An arginine projecting from a helix is the most distinctive residue of this site, which also takes in glycine-rich loops, several leucines and a second arginine. The target is a DUF4468 domain-containing protein from Bacteroidota, and the binder is a 65-residue minibinder.

Target sequence: MRMFQVILTALVAQGIAAQTAPTGSTSHAAYVVTEEISLAMNKAQIIQALPDAWGVSFAQEPGAHLGPVDVEGGIAEGQARVNYRSKLLTGREETMGTITYRVTIQAHNGRCIVRVHDLRHTGNRNAIGGGIHAGPILEGTAPDEGYPGMGLGSSRRIHADIRGAADARIRETIRRFAGRLRTLAGE

Starting binder: NNEPVEDDFKEALIDDVRILIKGLPGAAEILAYFTKRFHAAKTLGEANEIYMEAKETKAEVLAQQ

Backbone model:
Amino acid sequence: MRMFQVILTALVAQGIAAQTAPTGSTSHAAYVVTEEISLAMNKAQIIQALPDAWGVSFAQEPGAHLGPVDVEGGIAEGQARVNYRSKLLTGREETMGTITYRVTIQAHNGRCIVRVHDLRHTGNRNAIGGGIHAGPILEGTAPDEGYPGMGLGSSRRIHADIRGAADARIRETIRRFAGRLRTLAGE
Amino acid sequence: NNEPVEDDFKEALIDDVRILIKGLPGAAEILAYFTKRFHAAKTLGEANEIYMEAKETKAEVLAQQ
């Protein structure tokens, strides 16, 4: 006589949702810069050009490093920093420090995608109290609670200032990267 | 700095002073004084000076303990 199989409940979607779920009901998306660069180069040519294009752009930034290139996957990863000093009065010395980021570069025939992500702010560890650290850089009106030693209003102003400084510097750096690639492509 | 100061910025600075002086003797009176000073400020330079005075006031209070 036929036996009923116990249906194993797949919790993969539950586990994925739990790992990707934001830390709260009002999530702020991570701040990310994505640029697509159209080029007269195939995938292999773009990959071959990456060290040169990196050299005149991101390599000029503090702590810059370009990791190994996955030639078959057409992917390279790197990292760099932006030095940060607040234009705001409150927390100026405490927040002075760095914005670290990762760079993912994907090469395709006729285009290169640059994604700057995983932006994190570390403040002045030598300041009284160990500094003020924004941590992950977020979109929108963040944070939802004031940093230790700072009111919510000022914390949101500082977070936006950090994001704006990173945005301006990173977009300038990508522009140099793209410009070099286009030059190598004969444009 | 003669640029106008926004009201929302003044409120943020008042909140920062409240946190700065939390737990000090006379904190309520100190906050009331600086709140009035910030409300009267017209420029960023004035607001900056007022906040620096609040930091000096904290240092003076702690030195007297």

Every structure here is a prediction, and every verdict on binding is inferred from those structures rather than measured.

The starting design, our first baseline, meets the target mainly through helix 1. Binder Phe9 lies against that helical arginine, target Arg157, while binder Ala12 rests on target Gly153 and binder Ile19 on target Gly149 and Met150. Binder Asp16 hydrogen-bonds to target Thr90, Ser154 and the backbone of Gly151. From helix 3, binder Asn48 reaches target Leu89. All mutations below are in the binder.

## Round 1: Asn48Phe

The Asn48Phe variant looks like a far worse binder than the baseline in prediction. The original asparagine sits against target Leu89, and a leucine might seem a good partner for an aromatic ring, yet the variant cannot be placed on the target with confidence. The ring may be too bulky here, and it gives up the amide's ability to hydrogen-bond.

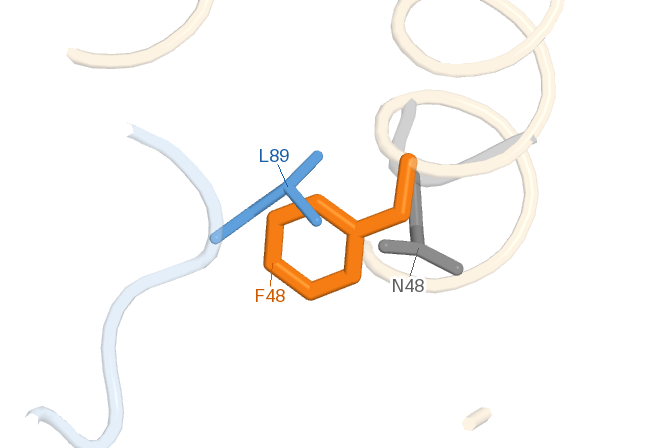
Asn48Phe beside target Leu89, with the variant laid onto the earlier pose, the old side chain gray, the new one orange and target residues blue. Here and below, any dashes link polar atoms that lie close in one sampled model; the text counts only contacts that most of the models share.

## Round 2: Phe9Glu and Tyr51Leu

The variant carrying Phe9Glu and Tyr51Leu is predicted to engage the target less strongly than the baseline does. Phe9 covers target Arg157, while Tyr51, in helix 3, only grazes target Thr90. Glutamate could in principle pair with the arginine, but no reliable binding mode emerges. Two aromatic rings disappear together, so neither mutation can be blamed alone.

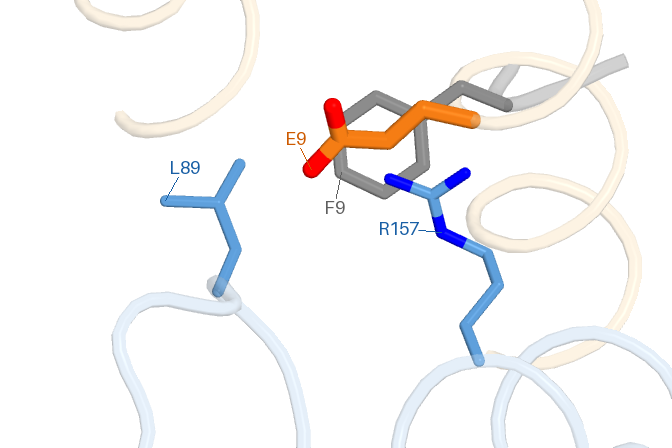
Phe9Glu, shown with target Leu89 and Arg157.

## Round 3: Ile19Val

The modelled interaction between the target and the Ile19Val variant suffers badly. Isoleucine lies against the target loop at Gly149 and Met150, and with valine the binder's placement becomes uncertain. Glycine has no side chain to meet a partner halfway, so the extra carbon of isoleucine may be needed to reach this surface.

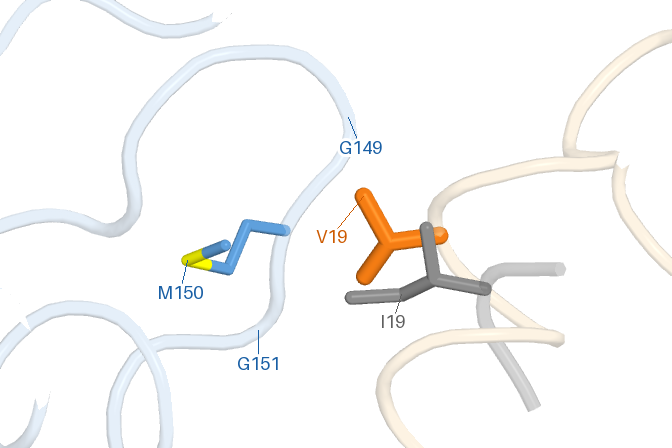
Ile19Val next to target Gly149, Met150 and Gly151.

## Round 4: Asp16Gly

Relative to the baseline, Asp16Gly makes the predicted interaction much weaker. The aspartate ties target Thr90 to target Gly151 and Ser154 through hydrogen bonds, bridging both segments of the site. Glycine offers none of this, and the model finds no convincing pose. Losing that polar anchor is the likely cause, though glycine may also loosen helix 1.

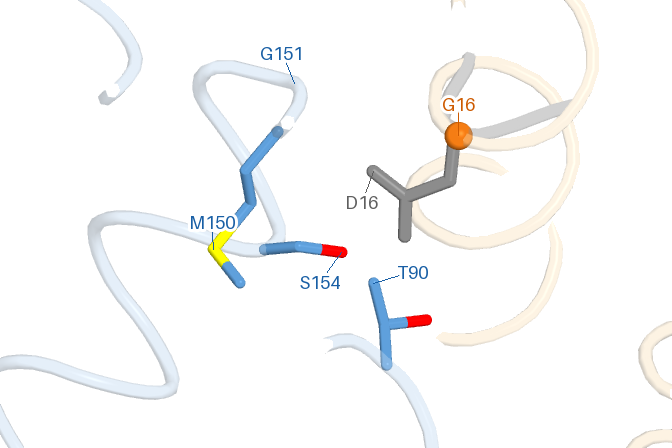
Asp16Gly, with the variant laid onto the earlier pose, among target Thr90, Met150, Gly151 and Ser154.

## Round 5: Ile19Thr

Ile19Thr looks, by computation, like a far worse binder than the baseline. As with valine, the contact with target Gly149 and Met150 gives way to an uncertain placement. Threonine adds a hydroxyl, but valine fares poorly without one, so their shared shortness is the simpler explanation.

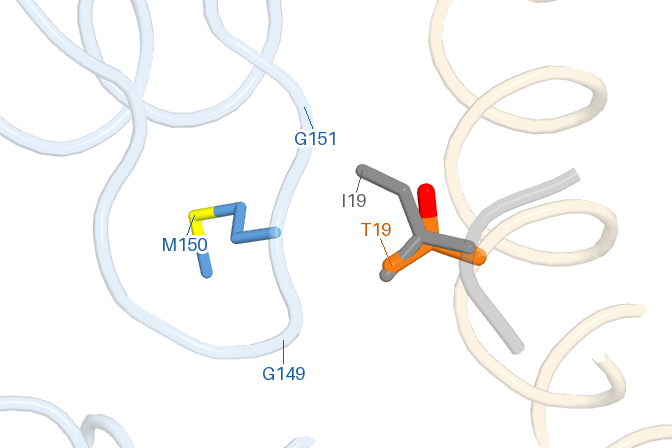
Ile19Thr next to target Gly149, Met150 and Gly151.

## Round 6: Thr57Val

The Thr57Val variant is expected to engage the target more strongly than the baseline does. Neither residue at this helix 3 position keeps steady contact with the target, so contacts do not explain the gain. Exchanging a hydroxyl for a methyl might steady the binder's own fold. Thr57Val joins the baseline.

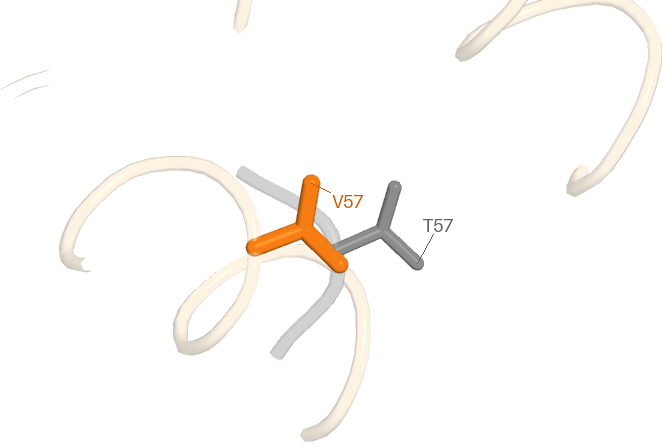
Thr57Val, with no target residue close enough to be drawn.

## Round 7: Ala47Leu

With Ala47Leu, the predicted interaction suffers. Both alanine and leucine merely brush target Leu89, so the larger side chain adds no real packing. Elsewhere, salt bridges from binder Glu6 to target Arg157 and from binder Lys55 to target Glu94 disappear. The added bulk in helix 3 may disturb the fit at a distance.

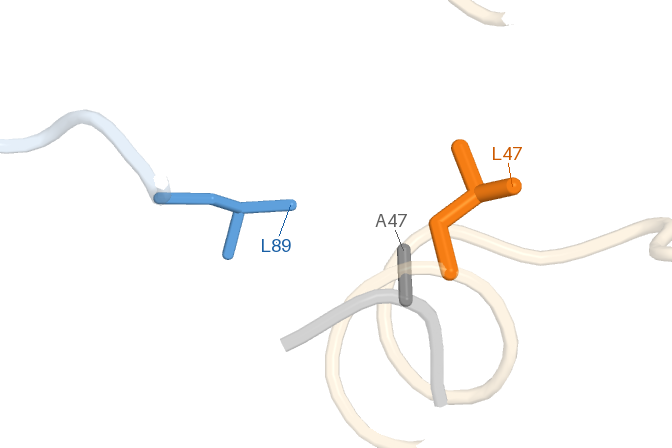
Ala47Leu beside target Leu89.

## Round 8: Phe9Tyr

Relative to the baseline, Phe9Tyr leaves the computed interaction about as strong as before. Tyrosine keeps the contact with target Arg157 and also meets target Leu89, while binder Tyr51 settles against target Arg92. These additions bring no clear advantage, which suggests that the shared ring does the work and the hydroxyl is simply tolerated. The baseline keeps Phe9.

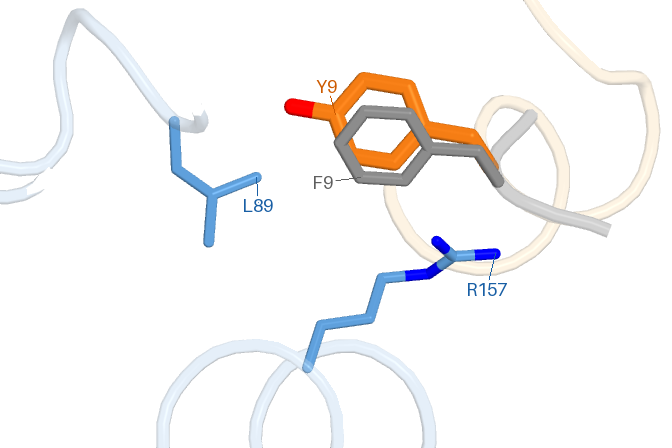
Phe9Tyr, shown with target Leu89 and Arg157.

## Round 9: Asp15Lys

The Asp15Lys variant is modelled as a far worse binder than the baseline. The aspartate, in helix 1, only skims target Gly151 and Leu152, and lysine makes no lasting contact. The binder shifts, and its Glu6 loses the salt bridge to target Arg157. Reversing a negative charge near an arginine-bearing site is plausibly costly even without close contact.

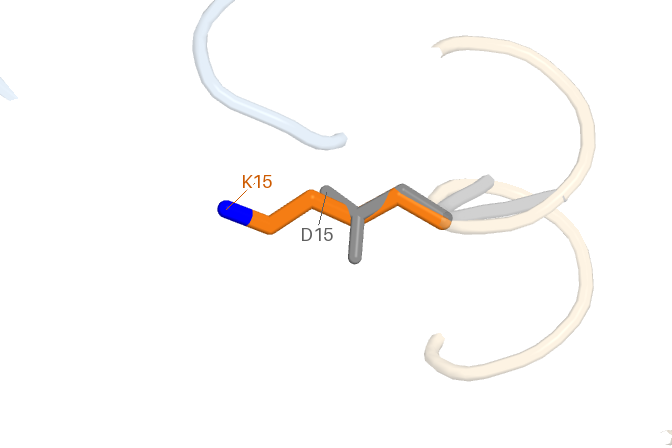
Asp15Lys, with the old binder laid onto the new pose and no target residue close enough to be drawn.

## Round 10: Asp8Asn

In prediction, the Asp8Asn variant engages the target less strongly than the baseline does. Asp8, in helix 1, is at the edge of contact with target Arg157, and asparagine actually gains a hydrogen bond to it. However, the pose moves and the salt bridge from binder Glu6 to the same arginine is lost. A neutral hydrogen bond seems a poor exchange for negative charge here.

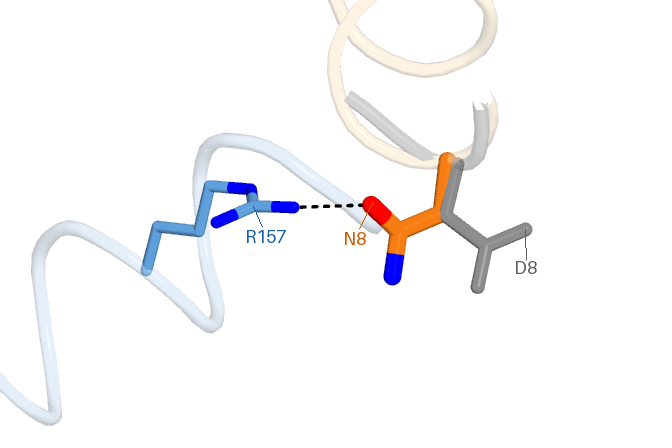
Asp8Asn beside target Arg157, with the old binder laid onto the new pose.

## Round 11: Ala12Asp

The predicted interaction benefits greatly from Ala12Asp. Aspartate preserves the alanine's packing against target Gly153 and adds a salt bridge to target Arg157. Binder Glu6 again loses its bridge to that arginine, so this loss need not be harmful in itself. Position 12 probably presents the charge better, being short enough as aspartate to stay close to the target helix. Ala12Asp joins Thr57Val in the baseline.

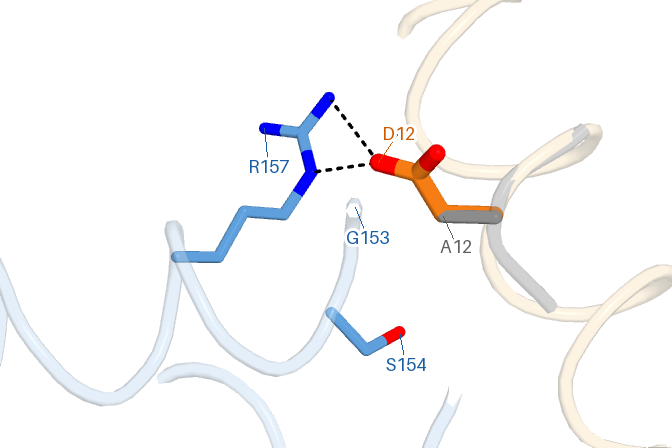
Ala12Asp with target Gly153, Ser154 and Arg157.

## Round 12: Asn1Ile and Tyr51Gln

Together, Asn1Ile and Tyr51Gln make the modelled interaction much weaker than the baseline's. Position 1, in the terminal loop, trades a glancing contact with target Lys87 for one with target Leu89. Tyr51 now lies against target Arg92, whereas glutamine only brushes target Leu89 and Thr90. The binder shifts, separating its Phe9 from target Leu89 and its Met52 from target Gly91, and breaking a salt bridge between its Asp16 and target Arg92. Losing the ring against the arginine is a plausible cause, but the mutations are not tested separately.

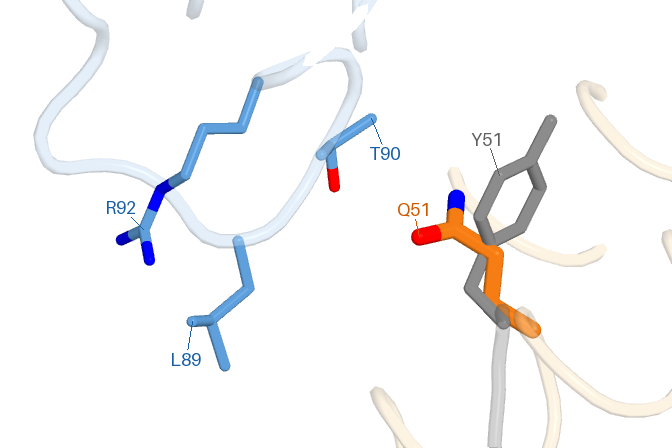
Tyr51Gln with target Leu89, Thr90 and Arg92.

## Round 13: Asp15Gly

Asp15Gly looks like a worse binder than the baseline in the model. The faint contact with target Gly151 and Leu152 vanishes, which hardly explains the result. Removing the negative charge costs less than reversing it with lysine does on the earlier baseline. That fits an electrostatic role, although glycine could also weaken the helix.

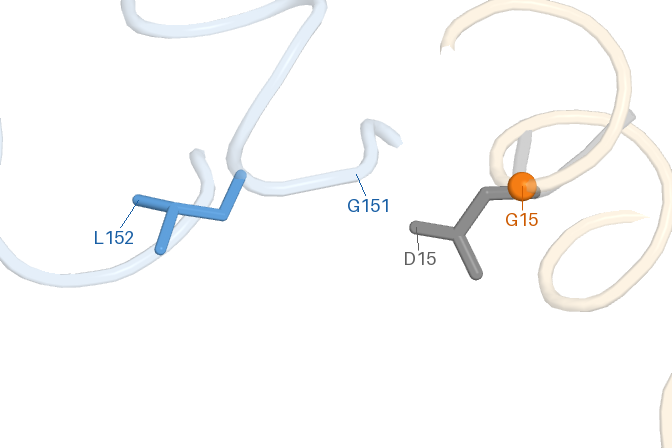
Asp15Gly near target Gly151 and Leu152.

## Round 14: Glu3Ile and Leu13Phe

The variant with Glu3Ile and Leu13Phe is predicted to engage the target more strongly than the baseline does. Position 3, in the terminal loop, has no steady target contact before or after. In helix 1, Leu13 only grazes target Leu89, Arg92 and Ser154, whereas phenylalanine packs against Leu89 as the pose adjusts. Fuller nonpolar contact could explain the gain, but the credit belongs to the pair. Both enter the baseline.

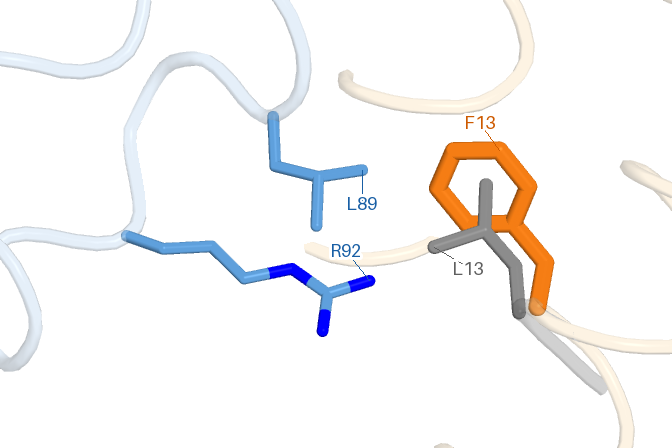
Leu13Phe with target Leu89 and Arg92.

## Round 15: Asn48Gln

The computed interaction suffers heavily with Asn48Gln. In this baseline, Asn48 packs against target Leu89 and hydrogen-bonds to target Thr90 and the backbone of Leu88. Glutamine keeps the packing but loses the hydrogen bonds, and the binder adopts a different pose. Since both glutamine and phenylalanine fare poorly, the position seems to need the short reach of asparagine.

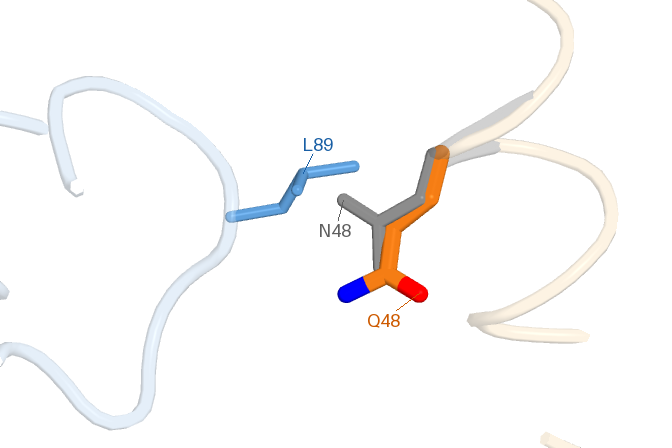
Asn48Gln beside target Leu89, with the old binder laid onto the new pose.

## What the target wants

The best design is the round 14 baseline, carrying Glu3Ile, Ala12Asp, Leu13Phe and Thr57Val. It is predicted to bind far better than the start, with a confidently modelled interface.

Final binder: NNIPVEDDFKEDFIDDVRILIKGLPGAAEILAYFTKRFHAAKTLGEANEIYMEAKEVKAEVLAQQ

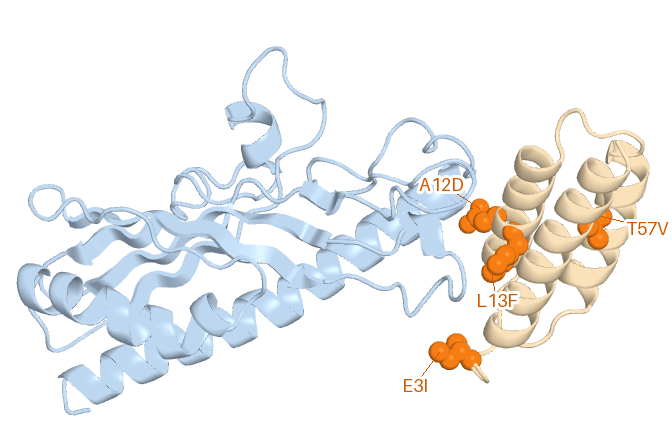
The final complex, with the target pale blue, the binder pale orange and side chains that differ from the start as orange spheres.

The predictions favor an acidic helix 1 facing the target's arginines. Binder Asp8 and Asp12 pair with target Arg157, while binder Asp16 pairs with target Arg92 and hydrogen-bonds to Ser154 and the Gly151 backbone. Binder Asp15 is worth keeping despite its marginal contact.

Around those charges, they favor aromatic and nonpolar packing: phenylalanine or tyrosine at binder position 9 against target Leu89 and Arg157, and the full length of binder Ile19 against target Gly149. Binder Phe13 on target Leu89 and binder Tyr51 on target Arg92 fit this pattern, though neither is tested alone. Helix 3 also supplies the short amide of Asn48 for the target loop from Leu88 to Thr90, Met52 against target Gly91, and Lys55 opposite target Glu94.

The predictions argue against removing or reversing the negative charges at binder positions 8, 15 and 16, shortening the side chain at 19, or adding bulk at 47 and 48.